The binder covered a surface made mostly of loops on a bacterial LCCL domain-containing protein. Part of it was the target's N-terminal stretch, and part was a patch of tryptophan and tyrosine rings bordered by threonines and aspartates.

Target sequence: MPPWELTAVPYRDRVGETVEIECPPDGEPTTIWGTGTYTDDSSICTAAVHAGLITLEDGGDVSIEVTEGEESYEGSEANGITSTDYGAWDGSFVFTDEP

Starting sequence of the 74-residue minibinder: QKYKMSEAEKEKFSEEAQEIVEKYMNAMNEAGADLTAQYKALHKGVKELLEKGLPEAAKPLRELASEVELRLAQ

The two are predicted to dock like this:
């Protein structure tokens, strides 16, 4: 799996756990859904750019917590990335990194 | 394995959305056992649906892509 295509779906059964992800520099963004809380089929590295933790050019290491699915997700545009609104999805993640 | 839209999905989606979902399910099927090619085809369909303003119709492609990603992780 290319690093910028990796989602949290493989970790869906590990709710409450923290996973560290390495995002290489010069990333190619892909689809994400949500703001703050993302569907677990969102690109982790792309969501990290949307959240302001890394850039596409620099990449970086990020840490997520696996959370339960939500009944809705609010999209937004941030940091050059568009995240899409959605309804119910079976799994989520949030970032545990803070500036 | 053969993947196609359910009758409920056909009834729910616009004709344009149905054509796109079917196109990329067919592309996934043509990839055979190549999980990486399956994943790529499904995500291309998701991106096309989003570009056309049809995000709700992406659900069946997203669910299949999630299953493929799980198999790639195993």
């Amino acid at each position: 799996m290319p690093p910028w295509e990796l989602t949290a779906v493989p970790y869906r059964d590990r709710v409450g756990e923290t996973v560290e992800i390495e995002c290489p520099p010069d990333g190619e963004p892909t689809t994400i859904w949500g703001t703050g809380t993302y569907t677990d089929d969102s690109s982790i590295c792309t969501a990290a750019v949307h959240a302001g933790l890394i850039t596409l050019e620099d990449g970086g290491d990020v840490s997520i917590e696996v959370t339960e699915g939500e009944e809705s997700y609010e999209g937004s545009e941030a940091n050059g990335i568009t995240s899409t609104d959605y309804g119910a999805w079976d799994g989520s993640f949030v970032f545990t990194d803070e500036p | 394995q053969k993947y196609k839209m359910s009758e409920a999905e056909k009834e729910k989606f616009s004709e344009e959305a149905q054509e796109i979902v079917e196109k990329y399910m067919n592309a996934m099927n043509e990839a055979g056992a190549d999980l990486t090619a399956q994943y790529k085809a499904l995500h291309k369909g998701v991106k096309e649906l989003l570009e056309k303003g049809l995000p709700e119709a992406a659900k069946p492609l997203r669910e299949l892509a999630s299953e493929v990603e799980l198999r790639l992780a195993q």

The binder met this surface with its third and fourth helices. Every structure and every change in binding described here came from computation, not experiment. Each mutant was compared with the parent sequence, the best design up to that point.

## Mutant 1: position 58

Serine in place of Ala58 gave a better predicted binder. Alanine, in helix 4, had only grazed the target's Trp33, and serine grazed Tyr86 as well. Elsewhere, the binder's Tyr39 and Arg62 lost hydrogen bonds, so the contacts did not explain the gain. This mutant became the parent sequence.

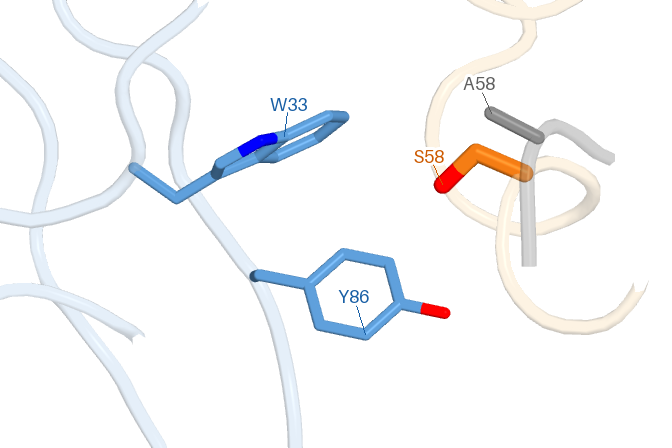
Serine in place of Ala58 beside target Trp33 and Tyr86, with the old side chain gray, the new one orange and target residues blue. Throughout, dashed lines are the polar contacts of just the one model drawn; the text counts only contacts that most of the models share.

## Mutant 2: positions 39, 50 and 69

With phenylalanine in place of Tyr39, isoleucine in place of Leu50 and glutamine in place of Glu69, predicted binding was weaker. In helix 3, Phe39 added contact with the target's Glu5, and Ile50 with its Thr31. In helix 4, Gln69 kept glutamate's hydrogen bonds to target Thr7 but left Pro10. These modest shifts singled out no cause, and the parent sequence stayed.

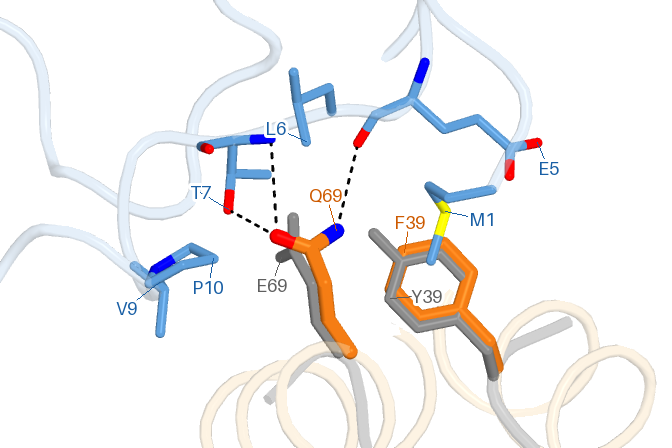
Glutamine in place of Glu69 and phenylalanine in place of Tyr39, near target Met1, Glu5 and Thr7.

## Mutant 3: positions 39, 63 and 69

Tryptophan in place of Tyr39, with aspartate in place of both Glu63 and Glu69, was expected to reduce affinity greatly. The mutant could not be placed reliably on the target. In the parent sequence, Tyr39 had rested on target Met1 and Glu63 on Trp89, while Glu69 bonded to Thr7. Aspartate, one carbon shorter, may have been unable to reach that threonine.

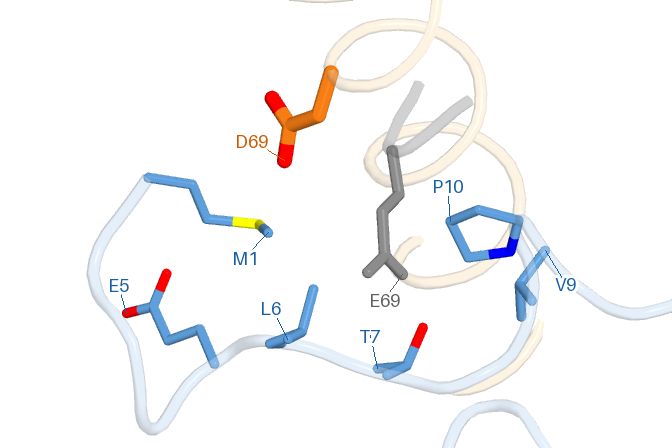
Aspartate in place of Glu69, near target Met1, Thr7 and Pro10.

## Mutant 4: positions 50, 56 and 69

Lysine in place of Leu50, serine in place of Glu56 and histidine in place of Glu69 made a far poorer predicted binder. No trustworthy complex emerged. Glu56 had only brushed the target's Tyr86, so likelier causes were a charge replacing leucine against target Trp33, or a rigid ring replacing the glutamate bonded to Thr7.

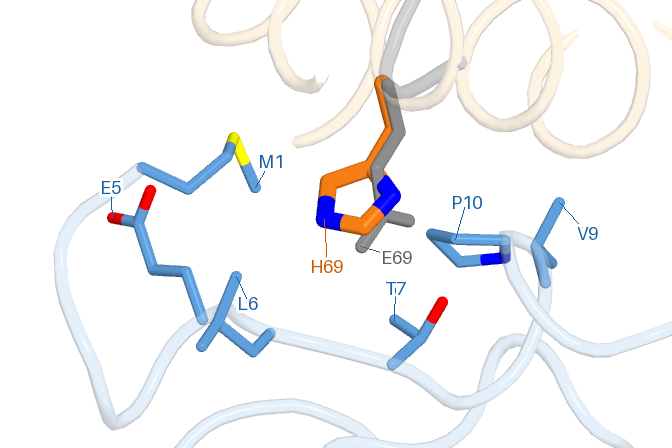
Histidine in place of Glu69, overlaid on the parent's pose near target Met1, Thr7 and Pro10.

## Mutant 5: positions 63, 69 and 70

Glutamine in place of Glu63, arginine in place of Glu69 and tyrosine in place of Leu70 were together predicted to be very harmful. The binding mode became uncertain. Glutamine removed a negative charge near the target's Asp90, but arginine could not accept hydrogen bonds as glutamate did. Tyrosine may also have been too bulky where leucine had fitted against target Val9 and Pro10.

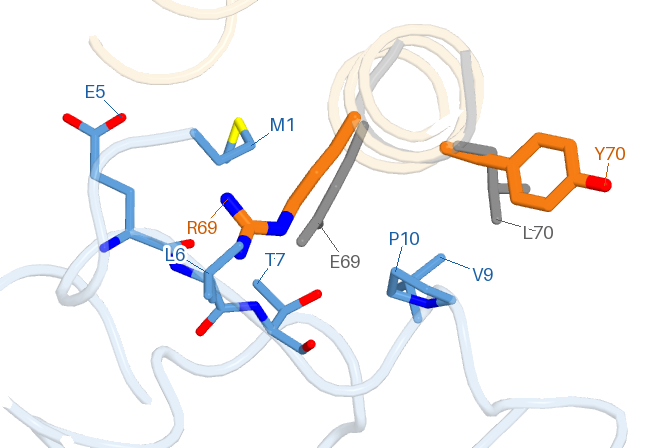
Arginine in place of Glu69 and tyrosine in place of Leu70, overlaid on the parent's pose near target Thr7, Val9 and Pro10.

## Mutant 6: positions 43, 62 and 69

With lysine in place of His43, glutamate in place of Arg62 and arginine in place of Glu69, predicted binding was much weaker. No dependable pose was found. His43 had made little contact, but Arg62 had lain against the target's Trp33, Tyr86 and Trp89 and formed a salt bridge with Asp41. Glutamate would probably repel that aspartate, though the charge reversal at binder position 69 was equally suspect.

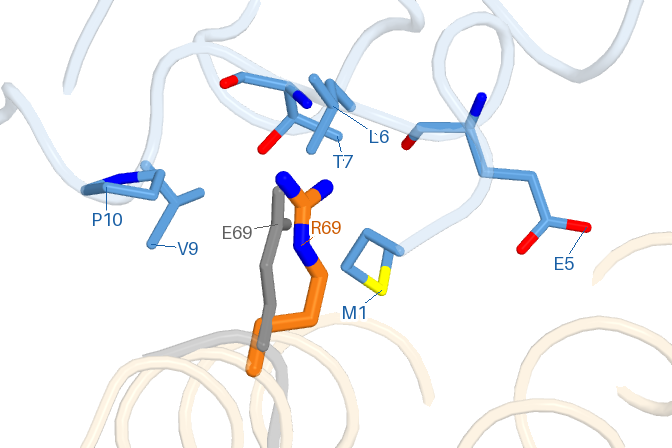
Arginine in place of Glu69, overlaid on the parent's pose near target Met1, Thr7 and Pro10.

## Mutant 7: positions 50 and 73

Isoleucine in place of Leu50 and leucine in place of Ala73 were together expected to enhance affinity. Isoleucine lay against the target's Trp33, as leucine had. At the end of helix 4, alanine had lacked a steady partner, whereas Leu73 reached target Met1, Leu6 and Pro10, plausibly burying more nonpolar surface. The binder's Arg62 also regained its hydrogen bond to target Thr39. This became the parent sequence.

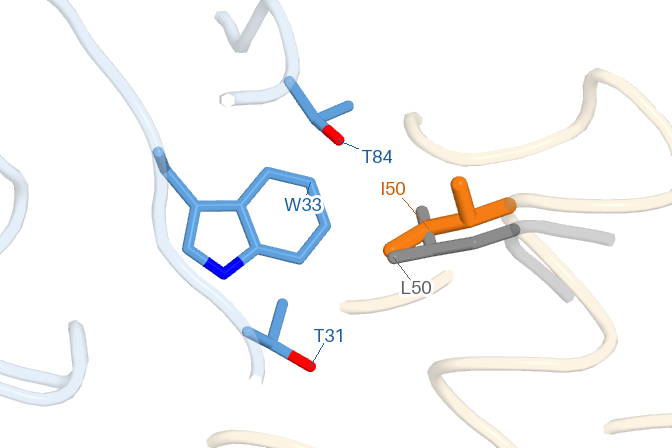
Isoleucine in place of Leu50, beside target Thr31, Trp33 and Thr84.

## Mutant 8: positions 55 and 58

A far poorer predicted binder came from asparagine in place of Pro55 and lysine in place of Ser58. Proline had nestled against the target's Trp33 and Thr84, and serine against Trp33. Both new side chains left those partners for target Tyr86, which asparagine merely skimmed. The tryptophan seemed to suit compact neighbours here.

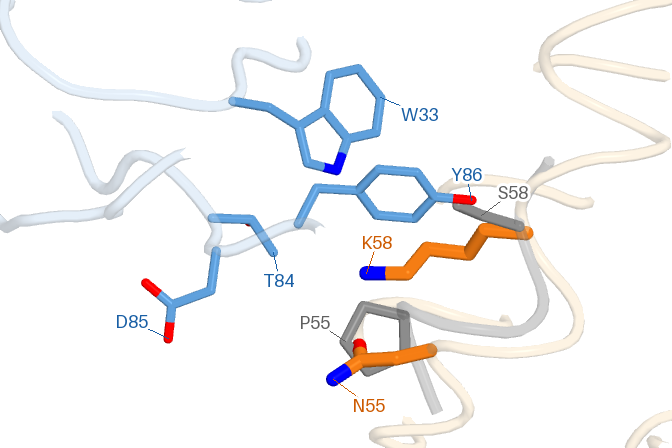
Asparagine in place of Pro55 and lysine in place of Ser58, near target Trp33, Thr84 and Tyr86.

## Mutant 9: position 43

Lysine in place of His43 was predicted to be harmless, with no clear benefit. Histidine, in helix 3, had hardly met the target's Thr30 and Thr31, while lysine hydrogen-bonded to Thr31. Such a bond may gain little when water can do the same job. The parent sequence was kept.

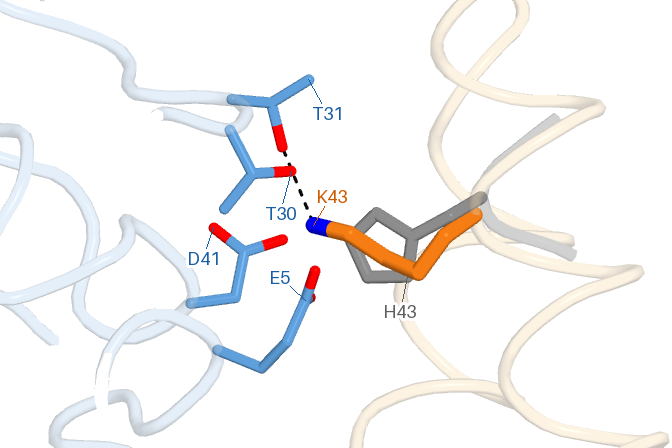
Lysine in place of His43, near target Thr30 and Thr31.

## Mutant 10: position 69

Lysine in place of Glu69 was expected to reduce affinity sharply. Lysine still touched the target's Met1 and bonded to the backbone of Glu5, but it lost Pro10 and the hydrogen bonds to Thr7's side chain and backbone. The binder's Tyr39 and Ser58 lost contacts too. This single replacement suggested that the position needed a hydrogen-bond acceptor, which lysine's side chain lacks.

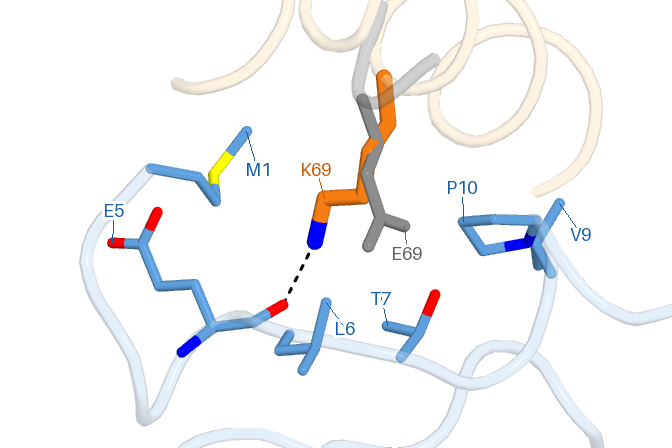
Lysine in place of Glu69, near target Met1, Glu5 and Thr7.

## Mutant 11: positions 55, 59 and 69

Glutamate in place of Pro55, asparagine in place of Lys59 and valine in place of Glu69 left predicted binding far weaker. Glu55 traded proline's packing against the target's Trp33 for a hydrogen bond, and Asn59 left target Trp89 to bond with Tyr86. Valine kept nonpolar contact with target Met1 and Pro10 but could not bond to Thr7. The new polar links apparently failed to cover these losses.

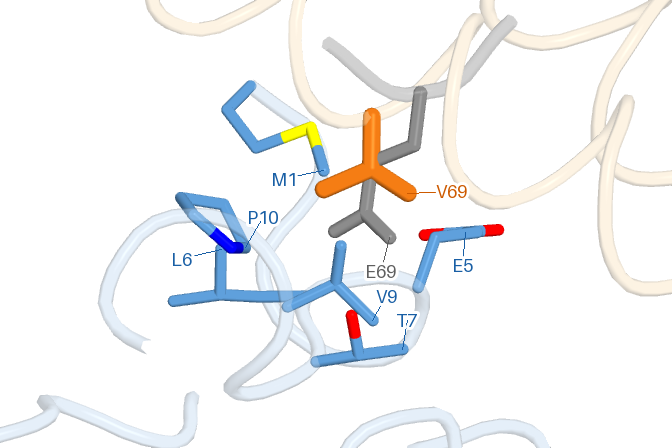
Valine in place of Glu69, near target Met1, Thr7 and Pro10.

## Mutant 12: positions 47, 58 and 62

The combination of alanine in place of Lys47, histidine in place of Ser58 and glutamate in place of Arg62 was predicted to be severely harmful. The complex could not be modelled with confidence. Lys47 had been marginal to the interface. Histidine may have crowded the target's Trp33, and glutamate put a like charge where arginine had paired with target Asp41.

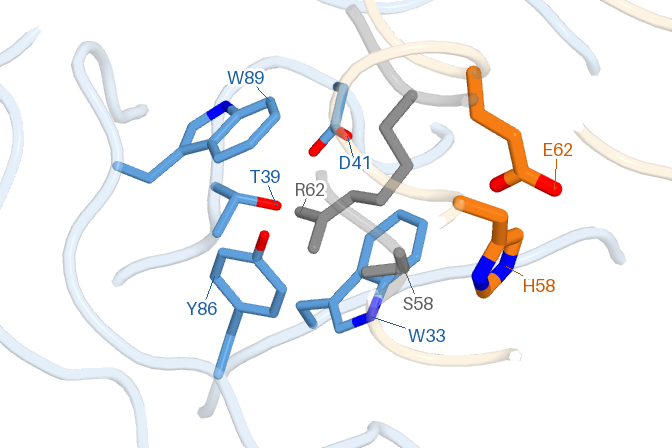
Glutamate in place of Arg62 and histidine in place of Ser58, near target Trp33, Asp41 and Trp89.

## Mutant 13: positions 43, 50 and 69

With tyrosine in place of His43, methionine in place of Ile50 and alanine in place of Glu69, the mutant was a much poorer predicted binder. Tyr43 gained contact with the target's Thr30 and a backbone hydrogen bond to Thr31, and Met50 added Thr84. However, alanine kept none of glutamate's contacts, and the binder's Pro55 and Ser58 came away from target Trp33. Those losses probably outweighed the gains.

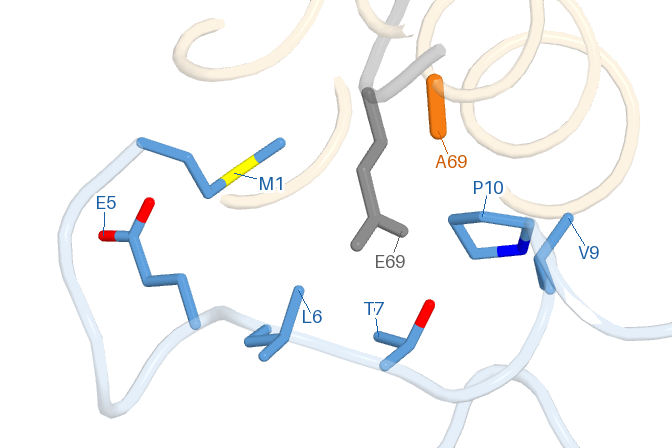
Alanine in place of Glu69, near target Met1, Thr7 and Pro10.

## Mutant 14: positions 28, 43 and 69

Alanine in place of Met28, lysine in place of His43 and glutamine in place of Glu69 made predicted binding stronger. Position 28, in helix 2, had no steady target contact before or after. Lys43 again bonded to the target's Thr31. Glutamine, which both accepts and donates hydrogen bonds, kept those to target Thr7 and added one to Glu5's backbone, though it left Pro10. The binder's Tyr39 also bonded to Glu5.

This became the parent sequence, but no single replacement could take the credit: Lys43 alone had been neutral, and Gln69 had appeared in the poorer second mutant.

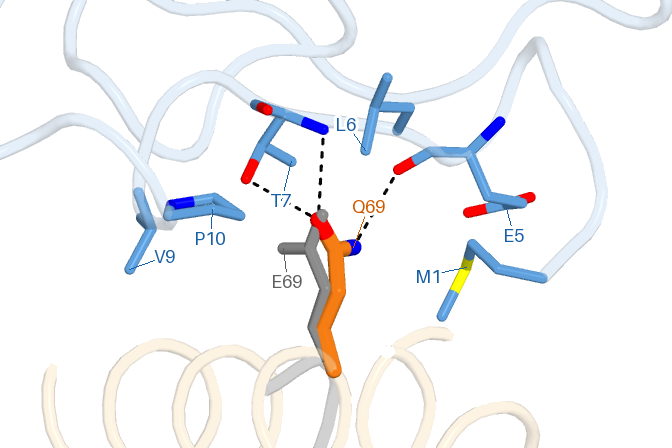
Glutamine in place of Glu69, near target Met1, Glu5 and Thr7.

## Mutant 15: position 50

Leucine in place of Ile50 left predicted binding essentially unchanged. It kept contact with the target's Trp33 but lost Thr31. The two isomers seemed interchangeable, which suggested that Leu73 had driven the seventh mutant's gain. Isoleucine stayed.

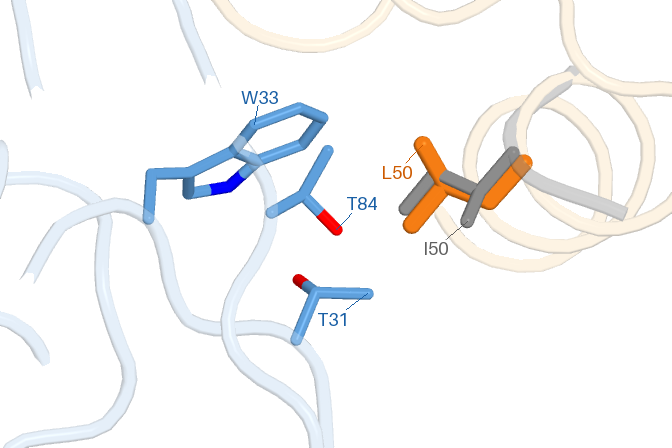
Leucine in place of Ile50, beside target Thr31, Trp33 and Thr84.

## Mutant 16: position 59

Arginine in place of Lys59 was predicted to be neither helpful nor harmful. Like lysine, it lay along the target's Trp89, and it added a hydrogen bond to the backbone of Ala88. Either long side chain apparently served, and lysine was retained.

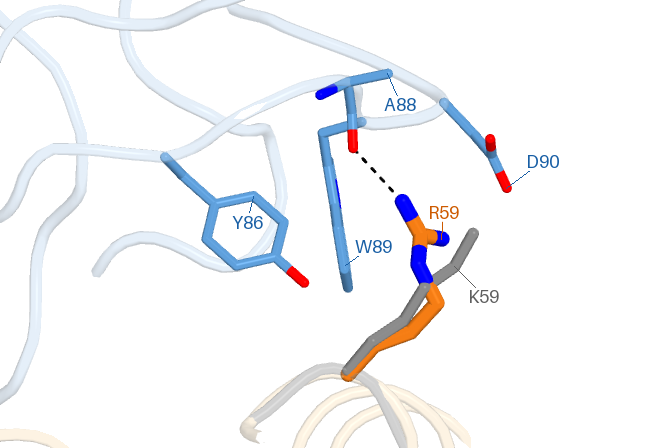
Arginine in place of Lys59, near target Ala88 and Trp89.

## What the predictions favored

The best design was the fourteenth mutant, a far better predicted binder than the start, with a confidently modelled interface. It carried Ala28, Lys43, Ile50, Ser58, Gln69 and Leu73.

Final sequence: QKYKMSEAEKEKFSEEAQEIVEKYMNAANEAGADLTAQYKALKKGVKELIEKGLPEASKPLRELASEVQLRLLQ

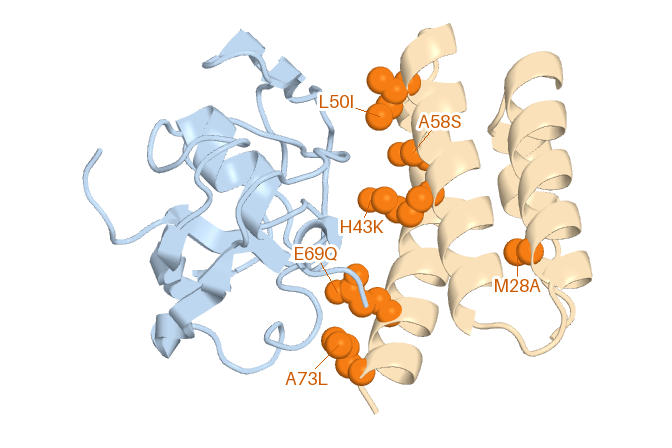
The whole final complex, with the target pale blue, the binder pale orange and side chains that differed from the start as orange spheres.

Along the target's N-terminal stretch, the predictions favored glutamate or glutamine at binder position 69, long enough to hydrogen-bond with target Thr7. Around it, the binder's Leu70 and Leu73 covered the target's nonpolar Met1, Val9 and Pro10, and its Tyr39 bonded to Glu5.

At the aromatic patch, they favored the binder's Arg62, lying among the rings and paired with target Asp41. Target Trp33 was best met by leucine or isoleucine at binder position 50, proline at 55 and a small serine at 58, while lysine or arginine at 59 suited target Trp89.

The clearest thing to avoid was a positive or short side chain at binder position 69. On the evidence of combined replacements only, the predictions also disfavored an acid at 62, bulk at 58 and the loss of Pro55.